Designing a minibinder against a short chain dehydrogenase

The surface our binder covers lies on a short chain dehydrogenase from the Burkholderia cepacia complex. It includes a helix bearing both hydrophobic and polar side chains, a neighbouring β-strand, and a second helix that runs into a loop. The binder has 75 residues. All structures here are predicted, and each effect comes from comparing computed interfaces, so nothing has been measured.

Target sequence: MHGTFPEAVEDADLDGWRAVFDTNVFGTMTLTQEIVPHMKRQKRGAIVMINTQATRKPFAGESGYAVSKGALAVAAKYLARELGVHGICANSIHMGWMWSVPTQTYFRQAAAEYGMTEEQIIAPIASNIALAKLPTDDDCARAALFLASDYANAVTGATLDANGGDFMP

Starting binder sequence: MKISKLIKKVIEKYGLEDKADELDKYVLITADYDGDGGENGYMVVLILKDKAIVAIFDKDGDLLDDFSFPNPSAN

Modelled complex:
């Protein structure tokens, strides 16, 4: 969810893009810059950016959101490269469809708009997902905890696709 | 917004005020958890000796949800 309605990229409201960048990119980097000194003192830390497969599998109408998440994906690589000497890992998780409140709201609205049940809207989406269900917020949190744990000590600058197999880049 | 305020909220909720030496690792996870039109939610993780505490905040620093897992690195 990115604060704008879906719109064709050639007609996109670029003031809306600026607002999305202020929130996603600059907001995230501000918090990142605040926590890094604490991580440096401990010589340990993990930064995990929850991003979207839309950065690599475009979904029409989401260009501003996807572009902002693409910027964060690059930022994560720079954090990994420059902060690794301090024992800090930085990685991205690329999510696809999630069973989240915004997505459930979208399914309700789409069902009403098209005169279908929510199940009829969801089924084709779930059928394209190898695990046959939309990952939950808890699934995403667990993937993030893996990247934050000592099990991932050699993982930095990486992208983890935690999308149930919806997209395999 | 100050990350120290978010950490303090978690410390108070979990009664960790006198357990600063149990804090093993700072973790920052960023995501759009509140789903409100481009506004950021934030996930802060505190890794302790025996558990990891996950706290999810909205853009204003209000706690939306929290939970814990066993520390996967604990032996």
């Amino acid at each position: 969810m990115h604060g704008t309605f879906p719109e064709a990229v050639e007609d996109a409201d670029l003031d809306g893009w600026r607002a999305v960048f202020d929130t996603n990119v600059f907001g995230t980097m501000t918090l990142t810059q605040e926590i890094v000194p604490h991580m440096k003192r401990q010589k340990r830390g993990a930064i995990v950016m929850i991003n979207t497969q839309a950065t690599r599998k475009p979904f029409a109408g989401e260009s501003g959101y996807a572009v902002s998440k693409g910027a964060l994906a690059v930022a994560a690589k720079y954090l990994a490269r420059e902060l690794g000497v301090h024992g800090i890992c930085a990685n991205s998780i690329h999510m696809g469809w999630m069973w989240s409140v915004p997505t459930q709201t979208y399914f309700r609205q789409a069902a009403a708009e098209y005169g279908m049940t929510e199940e009829q809207i969801i089924a084709p989406i779930a059928s394209n997902i190898a695990l046959a269900k939309l990952p939950t917020d808890d699934d995403c949190a667990r993937a993030a905890l893996f990247l934050a744990s000592d099990y991932a000590n050699a993982v930095t600058g990486a992208t983890l696709d935690a999308n149930g197999g919806d997209f395999m880049p | 917004m100050k990350i120290s305020k978010l950490i303090k909220k978690v410390i108070e909720k979990y009664g960790l005020e006198d357990k600063a030496d149990e804090l093993d690792k700072y973790v920052l996870i960023t995501a759009d958890y509140d789903g409100d039109g481009g506004e950021n939610g934030y996930m802060v993780v505190l890794i302790l000796k025996d558990k990891a505490i996950v706290a999810i905040f909205d853009k204003d620093g209000d706690l939306l949800d929290d939970f814990s897992f066993p520390n996967p690195s604990a032996n």

At the outset, the binder's first strand pairs with the target's strand at Ala46, Val48 and Ile50, while its first helix rests against the target's Leu31, Glu34 and Ile35. Each variant is made from the best design so far and compared with it. Mutated residues always belong to the binder, and the partners they touch belong to the target.

1. Y26W and D32A alter a strand and a loop. Tyr26 lies against Ile35, His38, Met39 and Gln42, while Asp32 hydrogen-bonds to Tyr65 and forms a salt bridge with Lys69. Under these mutations, predicted binding is essentially unaffected, and the starting design stays. Tryptophan keeps the same neighbours except Gln42, and alanine trades the polar contacts for packing on Asn24. The salt bridge seems dispensable, perhaps because water competes for exposed charges.

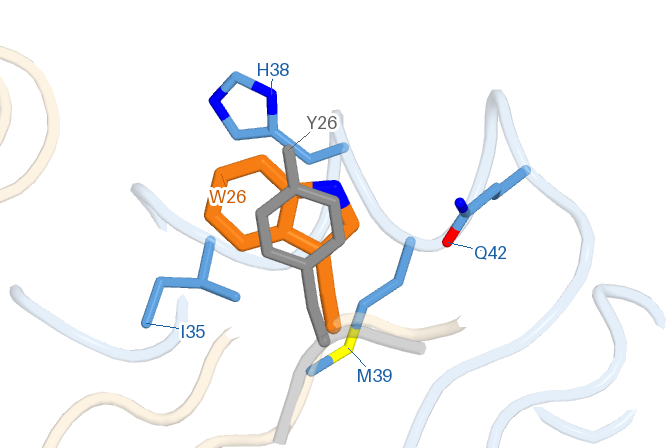
Y26W beside target Ile35, His38, Met39 and Gln42, with the old side chain gray, the new one orange and the target's residues blue. These views use one predicted model apiece and draw its polar contacts as dashes; the discussion ignores those that don't recur across predictions.

2. Y26F removes the hydroxyl from the same tyrosine, and F69W enlarges a strand residue that touches Leu145. For this pair, the model expects binding to hold, so neither is kept. Phe26 reproduces the tyrosine's contacts, suggesting that the hydroxyl adds little. Trp69 loses Leu145 at no apparent cost.

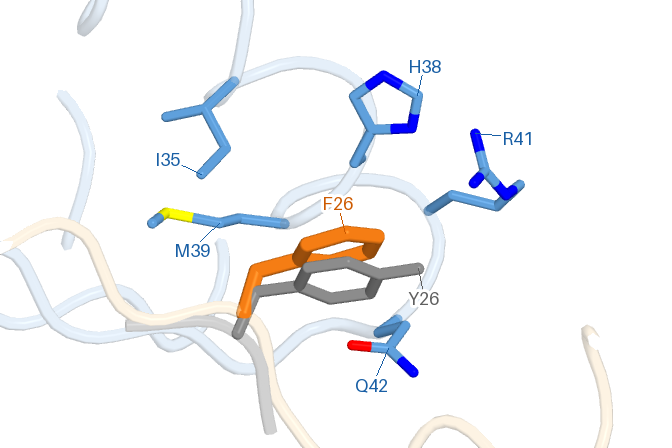
Y26F with target Ile35, His38, Met39, Arg41 and Gln42.

3. L28I, I29Y and M43V all fall in strands. Leu28 packs against Leu31, Thr32 and Ile35, Ile29 meets Ile50 and Ala144, and Met43 has no steady partner. Predicted affinity declines from the best design so far. The model cannot place this variant reliably, so its contacts are unknown. Tyrosine may be too bulky for position 29, but the mutations cannot be separated.

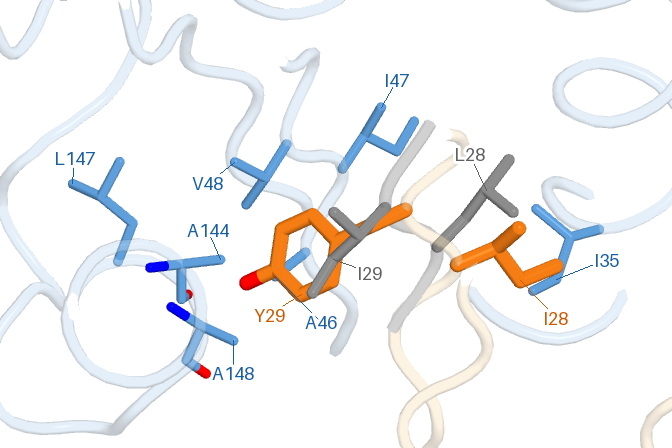
L28I and I29Y laid onto the earlier pose, near target Ile35, Val48, Ala144 and Ala148.

4. G35N, G38N and S73M change loops. Gly35 grazes Pro102, Gly38 grazes Gly3, and Ser73 hydrogen-bonds to the backbone of Asp150. Applied together, they yield a binder predicted to be looser. No dependable pose emerges. Glycine permits unusual backbone angles, so the loop may be strained, though methionine could equally be responsible.

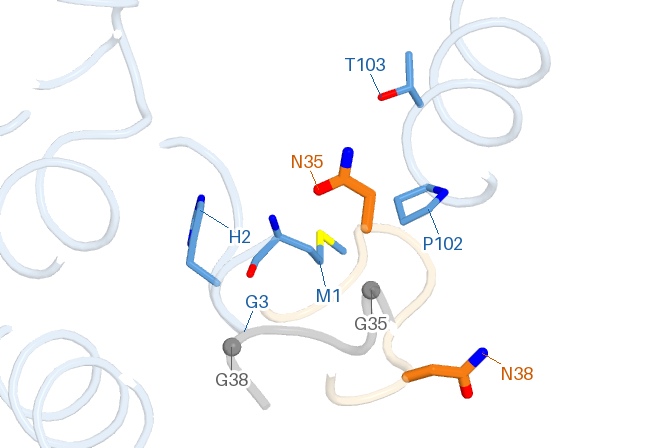
G35N and G38N laid onto the earlier pose, near target His2, Gly3 and Pro102.

5. M1F replaces a terminal residue that brushes Leu31 and Glu34, and L28I again changes the leucine facing the target's helix. Under this pair, predicted binding is about the same, and the starting design remains. The pose shifts: Phe1 meets Gly27, while Ile28 loses its helix packing and only skims Ala46 and Val48. New contacts from the binder's Ser4 and Ile7 may compensate. L28I therefore need not prevent docking.

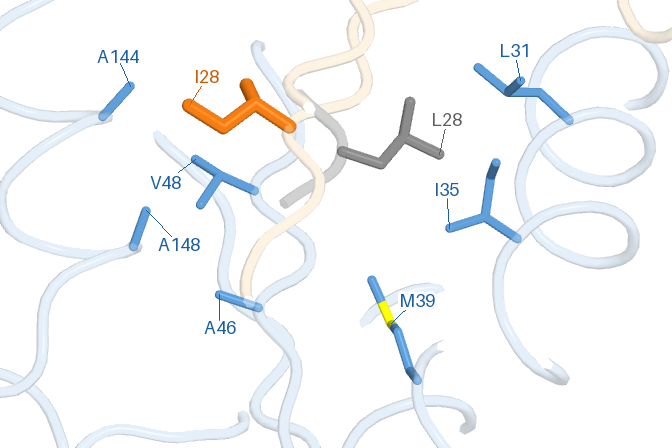
L28I with target Leu31, Ile35, Ala46 and Val48.

6. I29Q puts an amide where isoleucine meets Ile50 and Ala144, and S73L replaces the serine bonded to Asp150. The model expects binding to fall. It finds no convincing arrangement for the complex. A polar group in that hydrophobic spot is a plausible cause, although the leucine may contribute.

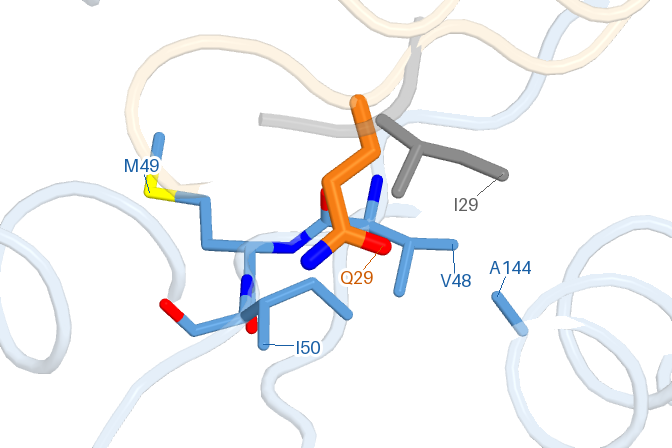
I29Q laid onto the earlier pose, near target Val48, Met49, Ile50 and Ala144.

7. L23I, G35E and S73F are all loop mutations. The backbone of Leu23 bonds to Gln42, Gly35 lies lightly against Pro102, and Ser73 touches Asp150. Predicted affinity shows a large improvement, and all three are carried forward. Ile23 keeps the backbone bond, Glu35 has no steady partner, and Phe73 packs against Ser149 and Tyr151. The binder's Ile7 also gains Glu34 and Ile35. The ring's broad, flat surface is an attractive explanation, and would fit the poorer variants containing methionine or leucine here, but no variant isolates it.

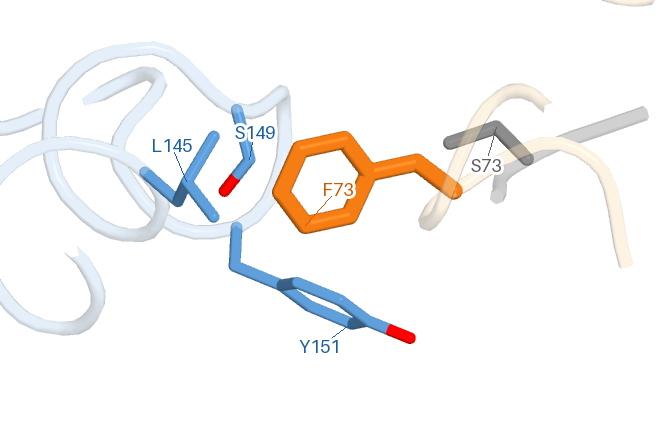
S73F near target Leu145, Ser149 and Tyr151, with the old binder laid onto the new pose.

8. L6I and K8R are conservative changes in the first helix. Both old residues bond to Glu34 through their backbones, and Leu6 also touches Leu31. The mutations yield a binder predicted to be equivalent to variant 7, which remains the best design so far. Ile6 preserves its contacts, whereas Arg8 only brushes Glu34. These positions seem to tolerate similar side chains.

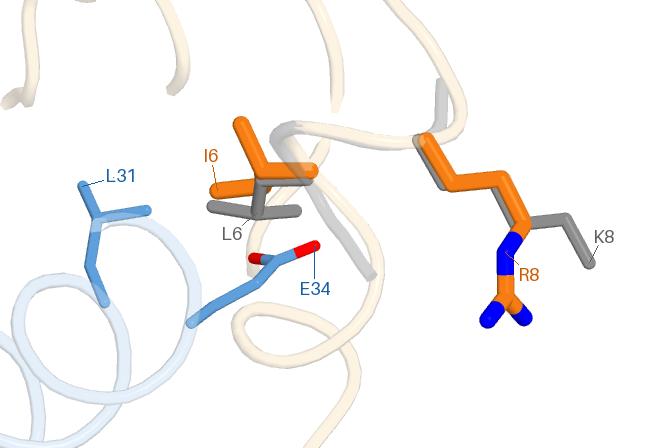
L6I and K8R with target Leu31 and Glu34.

9. T30Y and G37W introduce large rings. Thr30 packs against Thr28 and pairs with Val48 and Ile50, while Gly37 grazes Pro102. Under these mutations, predicted binding is much worse. The binder no longer docks with any certainty. Tyrosine probably crowds the strand pairing, though tryptophan could also distort the loop.

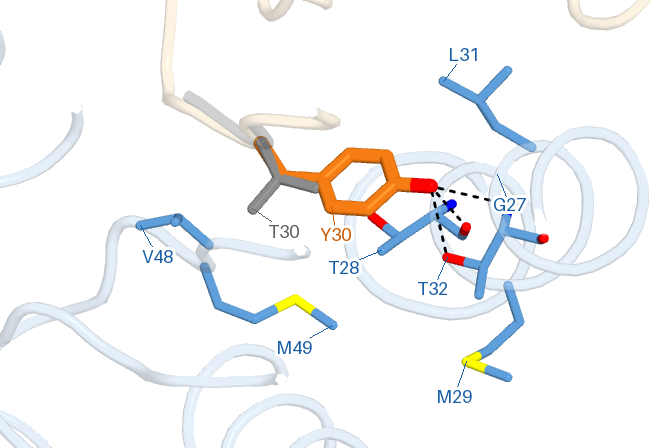
T30Y among target Thr28, Leu31, Thr32 and Val48.

10. D24F replaces the strand residue that forms a salt bridge with Arg44, and F73A removes the ring lying against Ser149 and Tyr151. The model expects binding to fall steeply. Again it offers no trustworthy pose. Losing either the charge pair or the aromatic packing could account for this.

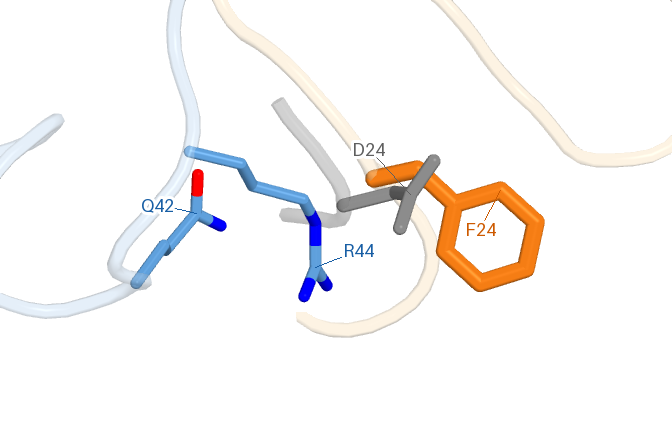
D24F beside target Gln42 and Arg44.

11. I7K puts a charge on the helix residue touching Glu34 and Ile35, and L16V shortens a loop residue with no steady partner. Predicted affinity declines from the best design so far. Lys7 makes no lasting contact, despite the acidic Glu34, and the binder's Tyr26 and Leu28 both lose Ile35. Lysine likely disturbs this hydrophobic cluster, although an internal effect of valine is possible.

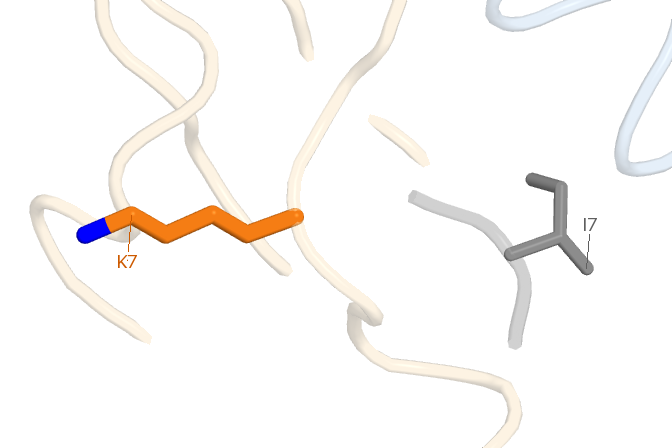
I7K, with the old binder laid onto the new pose and no target residue close enough to draw.

12. V44L lengthens a second-strand residue that touches Leu31, and D58N neutralizes a loop residue without a steady partner. Together they yield a binder predicted to be tighter, and both are kept. Leu44 only skims Ile35, and Asn58 still has no partner, so their own contacts do not explain the gain. The first helix may sit better: the binder's Ile3 regains Ile35 and its bond to Glu34, while Ile7 moves over to His38.

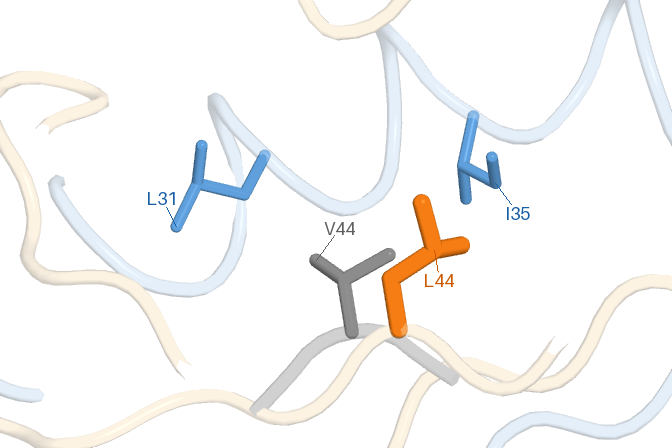
V44L with target Leu31 and Ile35.

13. I23E changes the residue whose backbone bonds to Gln42, and L28Y enlarges the leucine against Leu31, Thr32 and Ile35. Under this pair, predicted binding is far worse. Tyr28 keeps that packing and adds a hydrogen bond to the target's Thr28 backbone. However, Glu23 loses Gln42, and the binder's Asp24 loses both its salt bridge and its backbone bond to Arg44. Either mutation may have pried this end of the strand loose.

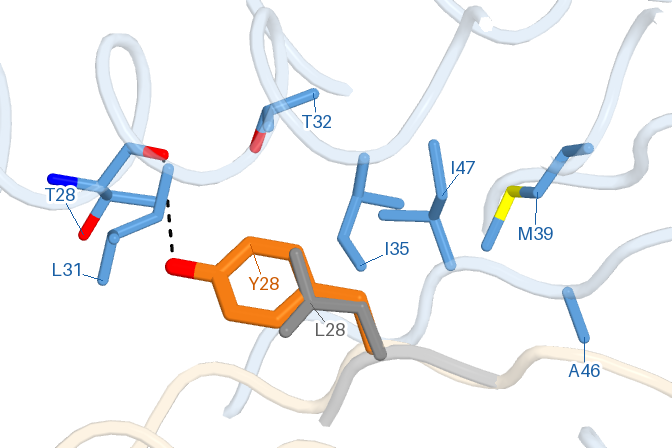
L28Y among target Thr28, Leu31, Thr32 and Ile35.

14. Y26L removes the ring against Ile35, His38, Met39 and Gln42, and D36E lengthens a loop residue lacking steady contacts. The model expects binding to hold, so variant 12 stays. Leu26 retains His38, Met39 and its backbone pairing with Ala46, while Glu36 grazes Gly3. Position 26 apparently accepts a sizeable hydrophobic group, aromatic or not.

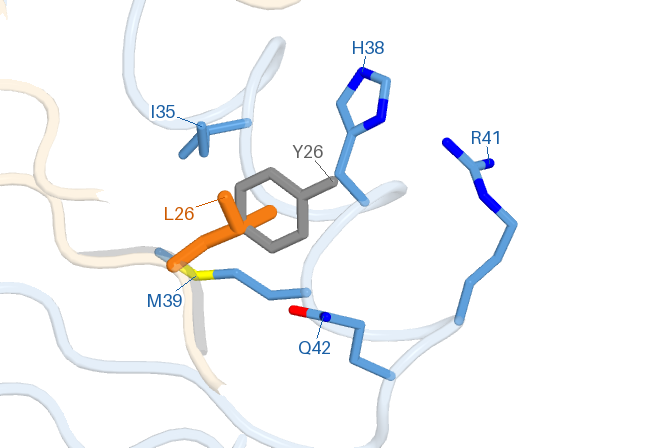
Y26L with target Ile35, His38, Met39 and Gln42.

15. Y33L, L44W and F57S come together. Tyr33 has no steady partner, Leu44 skims Ile35, and Phe57, in the third strand, rests on Leu31. Predicted affinity shows a decline. Trp44 packs against Leu31 and Ile35, and the binder's Lys59 gains a salt bridge with Asp22, but Leu33 and Ser57 make no lasting contact. Losing the phenylalanine, or disturbing the binder's core, may outweigh those additions.

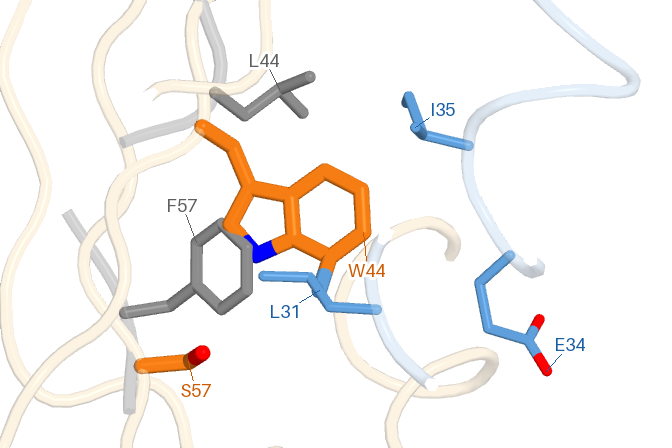
L44W and F57S near target Leu31, Glu34 and Ile35.

16. K25M and V27T alter the first strand, and N40E alters a loop residue that touched Thr23 at the outset. Lys25 forms a salt bridge with Asp150 and bonds to the backbone of Ala148, while Val27 packs against Ala46 and Ala148. The mutations yield a binder predicted to be much looser. Its placement is too uncertain to read contacts. Methionine cannot make lysine's polar bonds, and threonine brings a hydroxyl to a nonpolar patch, but the blame cannot be divided.

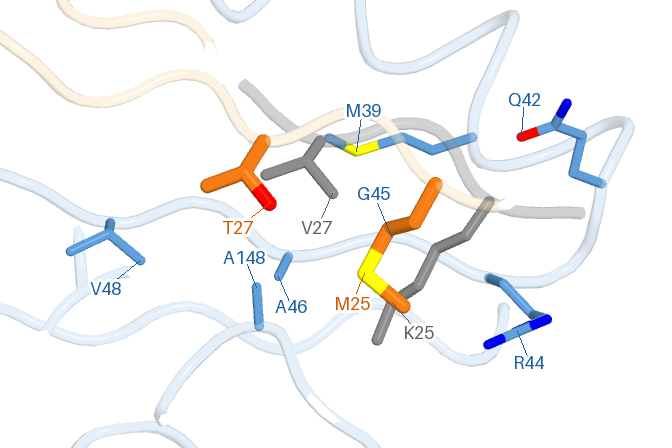
K25M and V27T near target Arg44, Gly45, Ala46 and Ala148.

17. I29V trims the residue touching Ile50, and D34Y replaces a loop residue that brushes His2. Under these mutations, predicted binding is practically unaffected, and neither is kept. Val29 meets Val48 and Ile50, while Tyr34 finds no partner. Set beside the tyrosine and glutamine variants, this suggests that position 29 suits a compact hydrophobic side chain.

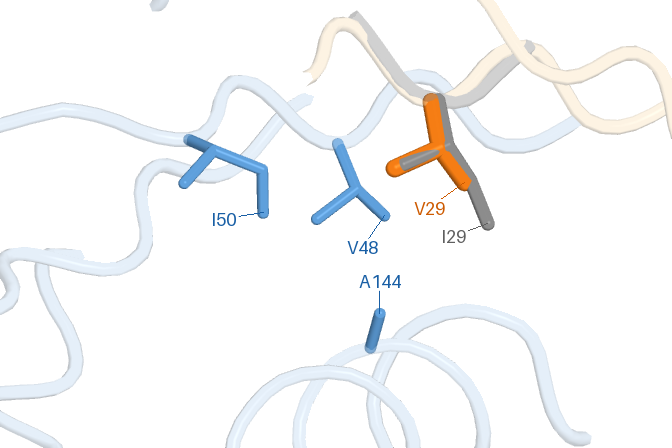
I29V with target Val48, Ile50 and Ala144.

18. M1S shortens the terminal residue, now resting on Leu31, and D32P replaces the aspartate bonded to Tyr65 and Lys69. For this pair, the model expects binding to rise, and both are kept. Ser1 touches Glu34, and Pro32 only grazes Ile50 and Lys69. The binder's Lys2 gains a backbone bond to Glu34, and its Tyr42 a hydrogen bond to Thr28. Since the variant with alanine at 32 made little difference, removing the charge is probably not enough. Proline may stiffen the loop, or serine may help seat the helix.

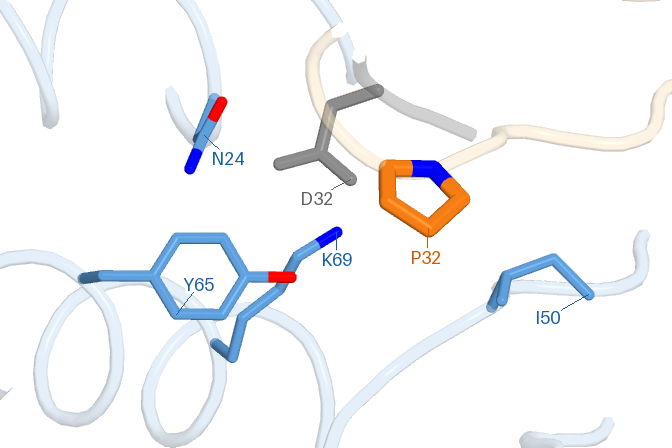
D32P near target Asn24, Ile50, Tyr65 and Lys69.

Variant 18 is the best design overall, carrying M1S, L23I, D32P, G35E, V44L, D58N and S73F. Its modelled interface is confident, and its predicted binding is far better than the starting design's.

Final binder sequence: SKISKLIKKVIEKYGLEDKADEIDKYVLITAPYDEDGGENGYMLVLILKDKAIVAIFNKDGDLLDDFSFPNPFAN

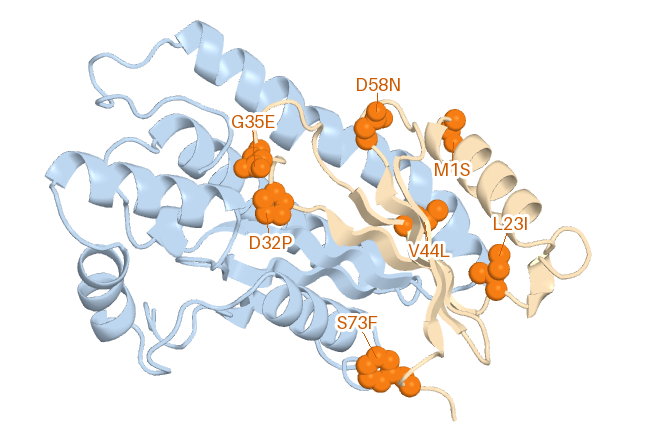
The final complex, with the target pale blue, the binder pale orange and the side chains that differ from the start as orange spheres.

What does this target want? The predictions favor an intact binder strand from position 24 to 30, paired with the target's Ala46, Val48 and Ile50. Along it, they favor Asp24 and Lys25 opposite the target's Arg44 and Asp150, a sizeable hydrophobic residue at 26, leucine at 28, compact hydrophobic residues at 27 and 29, and a small threonine at 30. Around the strand, they favor nonpolar side chains at binder positions 3, 7 and 57 against the target's helix, and phenylalanine at 73 against the target's Leu145, Ser149 and Tyr151.

They disfavor variants with bulky rings at binder positions 28 to 30, polar groups at 27 or 29, a charge at 7 or 23, or loss of the charges at 24 and 25. Because the mutations always came in groups, each of these preferences remains an inference.